Q: How does a binder hold a surface where greasy leucine and tyrosine side chains lie among charged arginines and polar loops? That is the problem posed by this site on TusB, a sulfurtransferase complex subunit from Gammaproteobacteria. The binder is a nanobody, and both chains are numbered sequentially, with no antibody scheme.

Target: MDNATLHLVQQSASASSALRDCLASCQPADPIVLMHDAVYAALYKPADNEFYALRPDLEERGLLDRIDKAIHVIDYPDLVALSDRYRHNLSWF

Starting nanobody: QVQLQESGGGLVQPGGSLRLSCAASGSTISRDIVGWYRQVPGKERELVATIFPDGFTNFADSARGRFTISRGNAKNTVYLQMNNLKPEDTAVYYCWSYDEDEGELGTWGQGTQVTVSS

This is the structural model for those sequences.
């Protein structure tokens, strides 16, 4: 069980402050998962944190071949494994 | 389409300072997410700093406390002020701009070389 917090970001930067609020609150060791329209942040990777992006959301938006190479592409079973590994999970809308 | 041109790179001694500029043409970048990245040959590009349209900024750990990022919207330009430069800061520095409202894939500049000689 990891003591860092897993952050789940579910809105694009233009749709809400979710990504910005997450970045302002997270610690360097906290992993960040991009979901839904938040996967557009995978184009530029806005922080040093480990970033994960859901493959279905990337594929739906045509982004899979264009994301930053440091972004980990994951499927839903991987997301479940991440959520189980970290004691604390926060969702940002 | 926006086009980006970096400038301000050069040779500097350790402890010195440089100010990089990312000047945009073809479109305004005042509503864009803009980032500075750097690349050493044989390595992947890495984040240096990001500035959001509302002025929120974020920095890589290696840059925090030494670098600042700012907008000059009247000049359609984003700046990276680099202080207390170290040999490990030697790289090609690129700016990147992205207008999320348009759903485009963003635009890279051509890059500017920063060399910190020991």

A: It has to cover the nonpolar patches while giving polar groups partners. Every structure and binding outcome here is computed, not measured. At the start, the binder's CDR2 loop meets the target helix carrying Leu19, Arg20 and Leu23. Its CDR3 reaches the target's Leu43, Tyr44 and the Ser12 to Ser14 loop. This is the working design until a mutant outranks it.

Q: Does binding survive W96R/E100S/L105R, all in CDR3, intact?

A: No, it is predicted to weaken. Trp96 packs against the target's Leu43 and Tyr44, and Leu105 against Leu43 and Arg66, but neither arginine finds a steady partner. Ser100 still hydrogen-bonds to the target's Ser14 but loses Ser12. Charged side chains probably suit the nonpolar patch poorly.

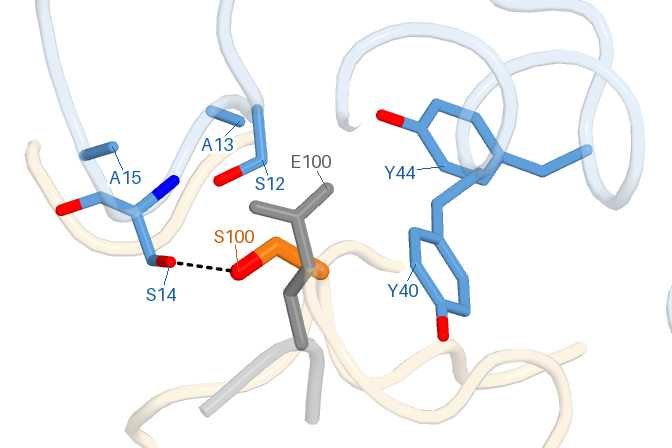
E100S beside target Ser12, Ala13 and Ser14, with the old side chain gray, the new one orange and target residues blue. Only one of the repeated predictions is pictured each time, with dashes for its possible hydrogen bonds; the discussion ignores those that don't recur across predictions.

Q: Does F52V/D54Q, in CDR2, retain, exceed or fall short of the working design's binding?

A: It falls far short in the prediction, with no reliable pose. Phe52 covers the target's Leu19 and Leu23, and Asp54 forms a salt bridge with its Arg20. Valine has less reach and glutamine no charge, so either could be responsible.

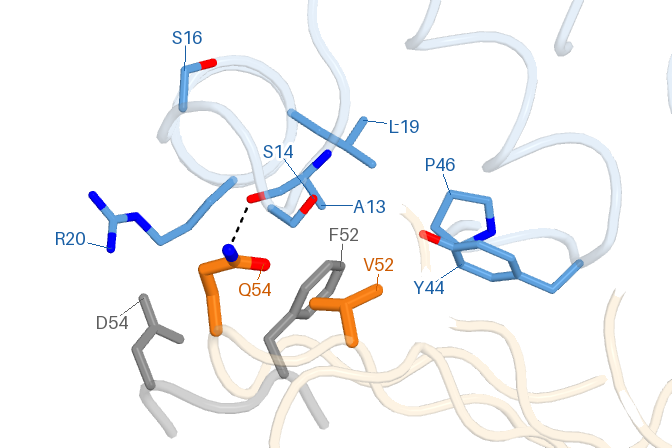
F52V/D54Q near target Leu19 and Arg20.

Q: Would P53G/E100F/L105P lose grip on the target?

A: Yes, its modelled grip loosens, and the binder docks differently. CDR2 position 53 has no steady contact either way. Phe100 trades glutamate's hydrogen bonds to the serine loop for contact with the target's Leu43, while Pro105 leaves Leu43 and only grazes Ser17 and Arg20.

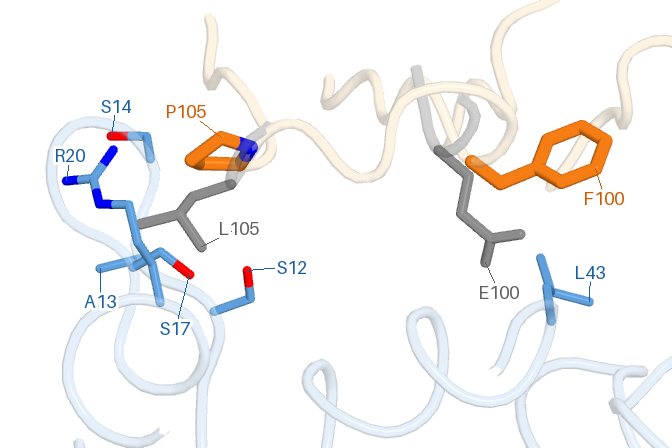
E100F/L105P near target Ser14, Arg20 and Leu43, with the old binder laid onto the new pose.

Q: Is F56Y/E100K/L105P a gain, a loss or neutral?

A: A large predicted loss, with no convincing complex. Phe56, in CDR2, rests on the target's Arg20, Leu23 and Ala24. The mutant adds a hydroxyl there, reverses the charge facing the serine loop and constrains CDR3 with proline. Their effects cannot be separated.

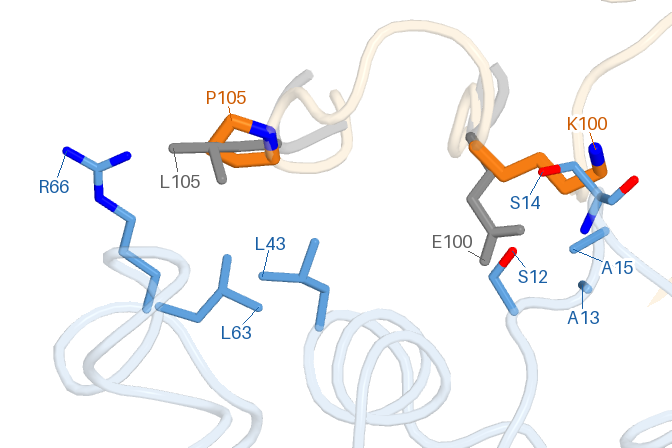
E100K/L105P laid onto the earlier pose, near target Ser14, Leu43 and Arg66.

Q: With F52W/N58K, in CDR2, is binding tightened or loosened?

A: Tightened, by the look of the prediction, and this becomes the working design. Trp52 keeps the target's Leu19 and Leu23 and adds Ala13 and Arg20, plausibly because its ring system is broader. Lys58 hydrogen-bonds to the target backbone at Leu23 instead of Pro46, which the binder's Thr50 now engages. Either substitution may contribute.

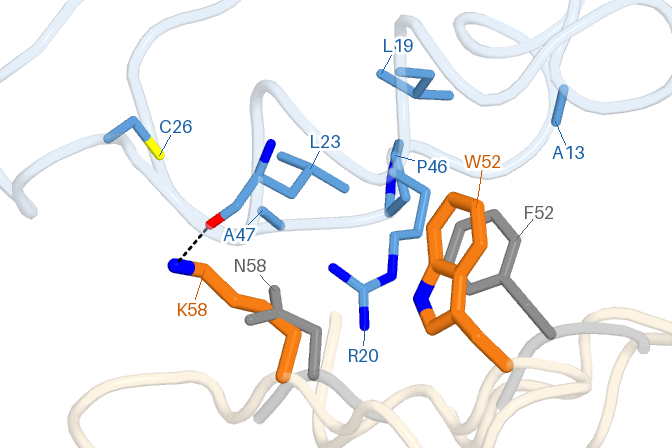
F52W/N58K among target Leu19, Arg20, Leu23 and Pro46.

Q: Does binding come through I33M/W52F/F56N intact?

A: No, it is expected to weaken sharply, and no pose is dependable. Ile33, in CDR1, only brushes the target's Ala13 and Tyr44. Shrinking Trp52 and making Phe56 small and polar seem likelier causes, since both cover the target's Leu23.

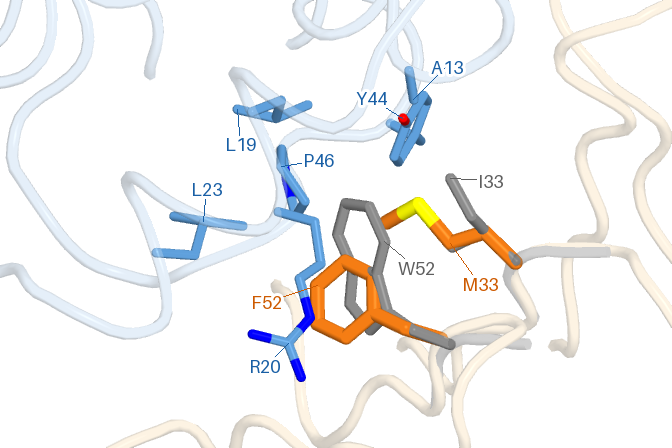
W52F and I33M laid onto the earlier pose, near target Leu23 and Tyr44.

Q: How does W52F/L105F compare with the working design?

A: Its predicted binding falls far short. The binder docks another way: Phe52 leaves the Leu23 helix for the target's Gly62, Leu63 and Arg66, while Phe105 moves from Leu43 to the region around Leu19. Both rings find partners, but the original arrangement is gone.

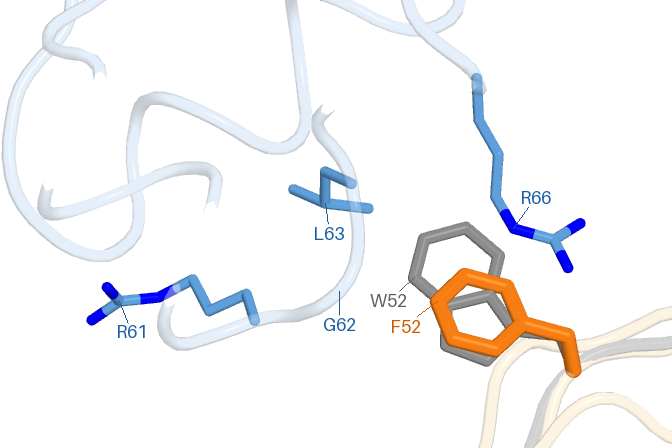
W52F near target Gly62, Leu63 and Arg66, with the old binder laid onto the new pose.

Q: Would K58N/L105F lose grip?

A: Yes, its computed grip loosens. Phe105 keeps the target's Leu43 and Arg66 and adds Leu63. Asn58, however, returns to the target's Pro46 backbone, giving up lysine's bond to Leu23, and the binder's Thr50 loses its hold on Pro46. Those losses may outweigh the added packing.

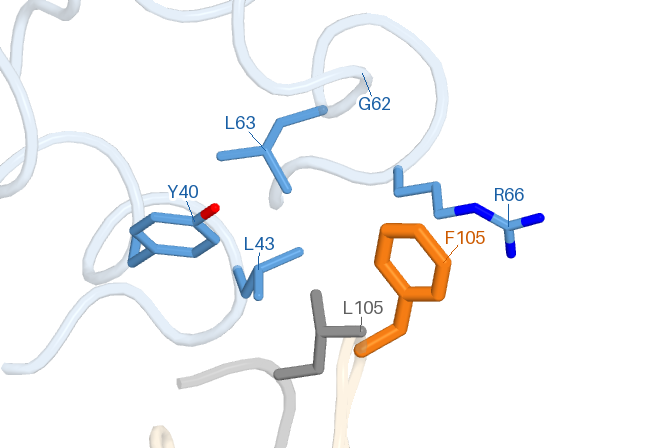
L105F beside target Leu43, Leu63 and Arg66.

Q: Gain, loss or neutral for W52F/E104D?

A: A predicted loss. Phe52 stays on the Leu23 helix, exchanging the target's Ala13 for Pro46. In CDR3, Glu104 hydrogen-bonds to the target's Ser12 and Ser14 and touches Tyr40, whereas the shorter Asp104 holds nothing steadily. The binder's Thr50 also lets go of Pro46, so the cause is uncertain.

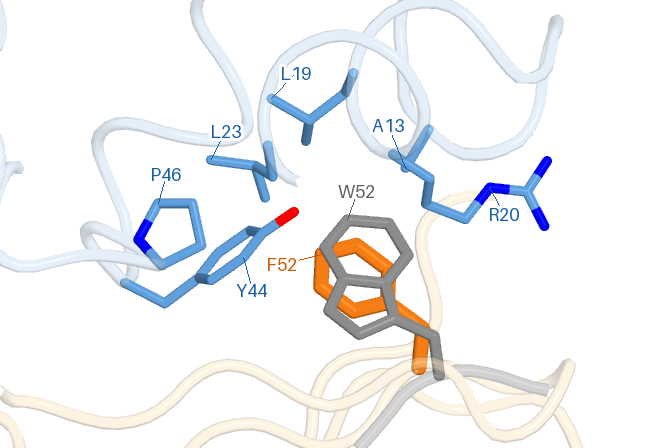
W52F among target Leu19, Arg20, Leu23 and Pro46.

Q: Does W52Q/F56N tighten or loosen binding?

A: It looks greatly loosened in the model, which finds no trustworthy pose. Both aromatic rings over the target's Arg20 and Leu23 become polar amides, presumably a poor cover for that helix's nonpolar surface.

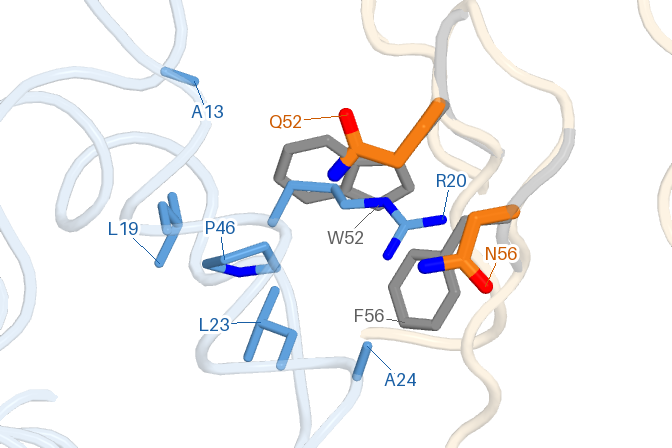
W52Q/F56N laid onto the earlier pose, near target Arg20, Leu23 and Ala24.

Q: Does binding survive F59R/E104S intact?

A: No, the prediction has it weakening. CDR2 position 59 makes no steady contact as either residue. Ser104 loses glutamate's contacts with the target's Ser12, Ser14 and Tyr40, a possible cause, though an indirect effect of Arg59 cannot be excluded.

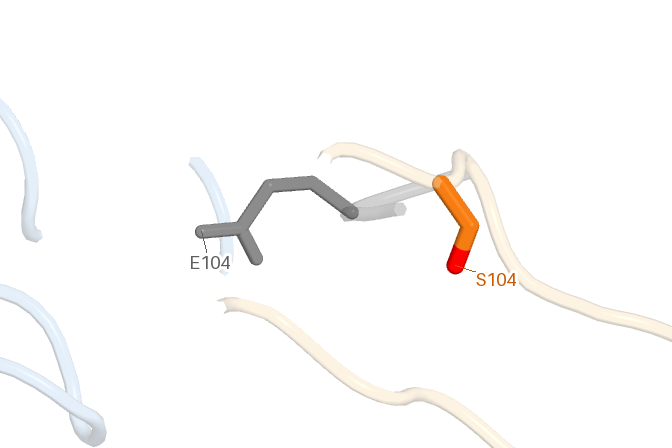
E104S with the old binder laid onto the new pose and no target residue close enough to draw.

Q: Does T50I/K58N/L105F retain, exceed or fall short of the working design's binding?

A: It is predicted to exceed it, and becomes the working design. Ile50, in CDR2, gives up threonine's hydrogen bond but packs against the target's Tyr44 as well as Pro46. Asn58 bonds to the Pro46 backbone, and Phe105 spans the target's Leu43, Leu63 and Arg66. Since K58N/L105F alone fares worse, T50I makes the difference in this setting, perhaps because a nonpolar side chain fits once Asn58 supplies the hydrogen bond.

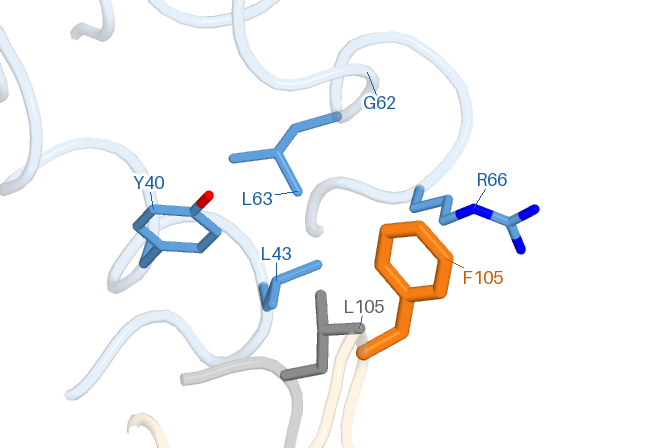
L105F near target Leu43, Leu63 and Arg66.

Q: Would W52R/E100G lose grip?

A: Yes, its predicted grip loosens greatly, leaving no credible pose. Trp52 now lies on the target's Arg20, Leu23 and Pro46, so arginine would bring positive charge beside positive charge. Glycine also removes the Glu100 side chain that bonds to the serine loop.

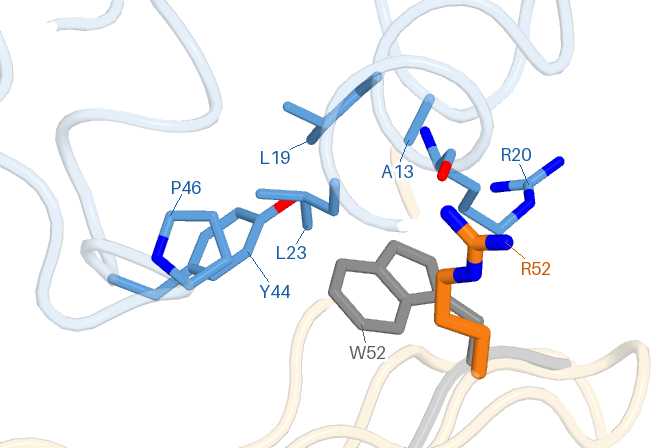
W52R laid onto the earlier pose, near target Arg20, Leu23 and Pro46.

Q: Is F56D/E100T a gain, a loss or neutral?

A: A heavy computed loss, without a dependable complex. Aspartate might pair with the target's Arg20, but cannot replace a ring over Leu23 and Ala24. Thr100 also lacks the reach and charge that glutamate offers the target's Ser12 and Ser14.

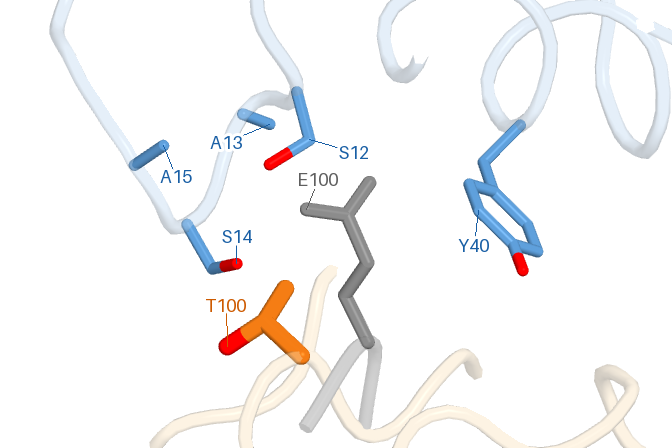
E100T laid onto the earlier pose, beside target Ser12, Ala13 and Ser14.

Q: With I50L/N58T, is binding tightened or loosened?

A: Much loosened, judging by the prediction. Leu50 still packs on the target's Tyr44 and Pro46, and Thr58 keeps the Pro46 backbone bond while touching Leu23. The binder's framework Leu47 loses the target's Ala47, but the contacts do not explain so large a drop.

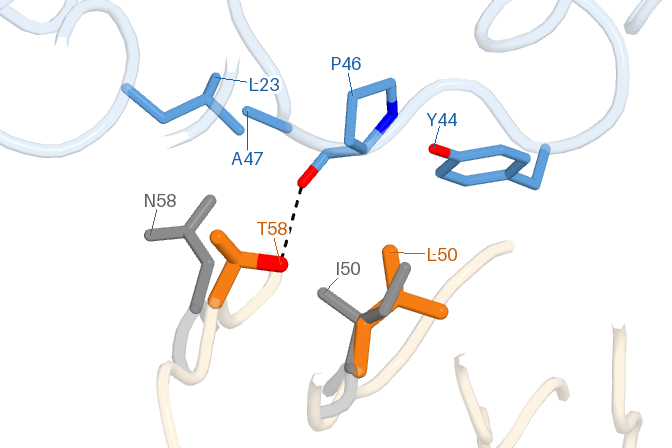
I50L/N58T near target Leu23, Tyr44, Pro46 and Ala47.

Q: Does binding survive I50T/E100L/F105S intact?

A: No, it is predicted to weaken greatly. Thr50 keeps the target's Pro46 but loses Tyr44. Leu100 touches only Ala13 and forms none of glutamate's hydrogen bonds, and Ser105 hardly reaches the target's Leu43 and Arg66. Polar and nonpolar contacts thin out together.

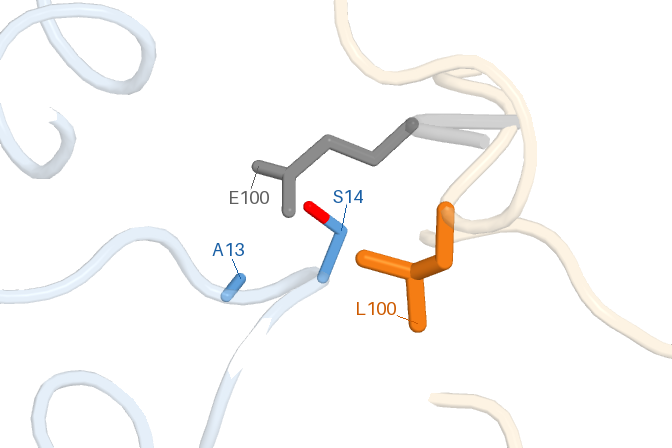
E100L beside target Ala13 and Ser14, with the old binder laid onto the new pose.

Q: How does I50V/E104D compare with the working design?

A: It exceeds it in predicted binding and is carried forward. Val50 touches the target's Tyr44 and Pro46 more lightly than isoleucine. Glu104 already lacks its serine bonds in this background and, like Asp104, only skims the target's Leu43, so shortening it may now cost little. The binder's Trp96 regains Leu43, but the contacts give no clear explanation for the gain.

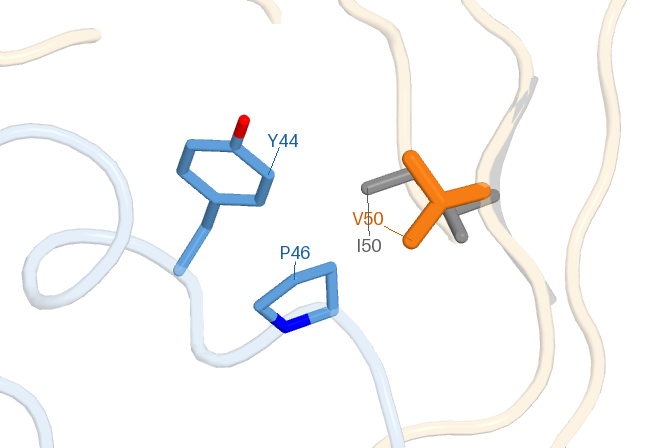
I50V beside target Tyr44 and Pro46.

Q: Would W52Y/E100S/F105Y lose grip?

A: Yes, its expected grip loosens drastically, and no pose is reliable. Positions 52 and 105 stay aromatic but bring hydroxyls toward the target's Leu23, Leu43 and Leu63, while serine shortens the reach of position 100 to the serine loop. Any of these could matter.

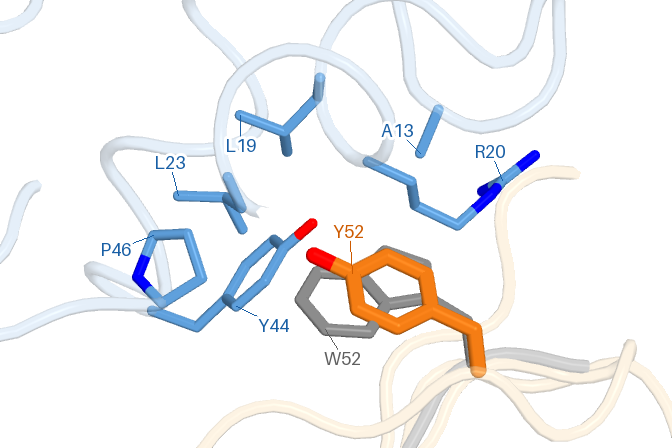
W52Y laid onto the earlier pose, near target Arg20, Leu23 and Pro46.

Q: Gain, loss or neutral for D54I/F56H?

A: A large predicted loss, with no convincing pose. Isoleucine cannot form Asp54's salt bridge with the target's Arg20, and histidine is smaller and more polar than the phenylalanine over Leu23 and Ala24. Both probably undermine the hold on that helix.

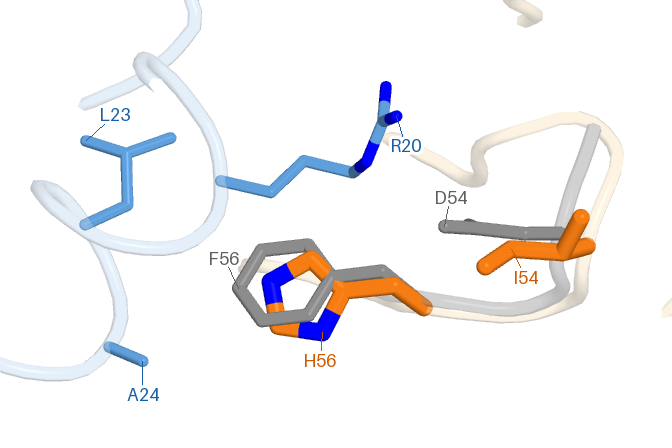
F56H/D54I laid onto the earlier pose, beside target Arg20, Leu23 and Ala24.

Q: Which design is best overall?

A: The one carrying T50V/F52W/E104D/L105F relative to the start, with Asn58 restored. Its predicted binding is far better than the starting nanobody's, and its interface is modelled with confidence.

Final nanobody: QVQLQESGGGLVQPGGSLRLSCAASGSTISRDIVGWYRQVPGKERELVAVIWPDGFTNFADSARGRFTISRGNAKNTVYLQMNNLKPEDTAVYYCWSYDEDEGDFGTWGQGTQVTVSS

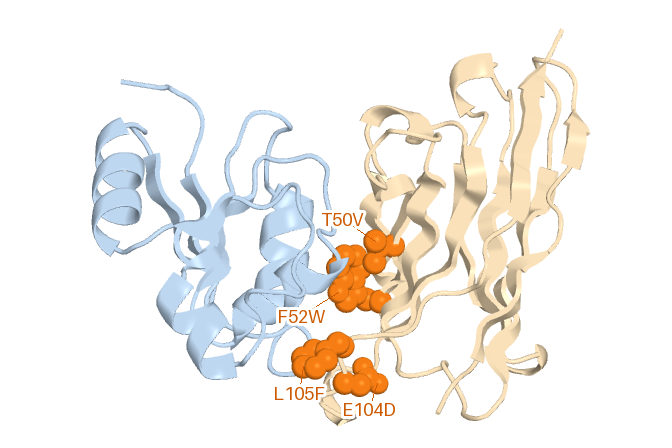
The final complex, with the target pale blue, the binder pale orange and side chains that differ from the start as orange spheres.

Q: What does this target want from a binder?

A: The predictions favor broad aromatic cover on its Arg20 and Leu23 helix, from the binder's Trp52 and Phe56, with Asp54 supplying a salt bridge to Arg20. Around the target's Leu43 and Tyr44 they favor nonpolar and aromatic side chains: Ile33, Tyr37, Trp96, Tyr98 and Phe105, which also reaches the target's Leu63 and Arg66. Binder position 50 does well with valine or isoleucine, alongside Asn58 bonding to the target's Pro46 backbone. The serine loop is served by the binder's Glu100 and Asp101, both hydrogen-bond acceptors.

The predictions disfavor smaller or more polar residues at binder positions 52 and 56, losing the acids at 54 and 100, and arginine facing the Leu43 patch. Because these substitutions come in combinations, the overall pattern is firmer than the verdict on any single residue.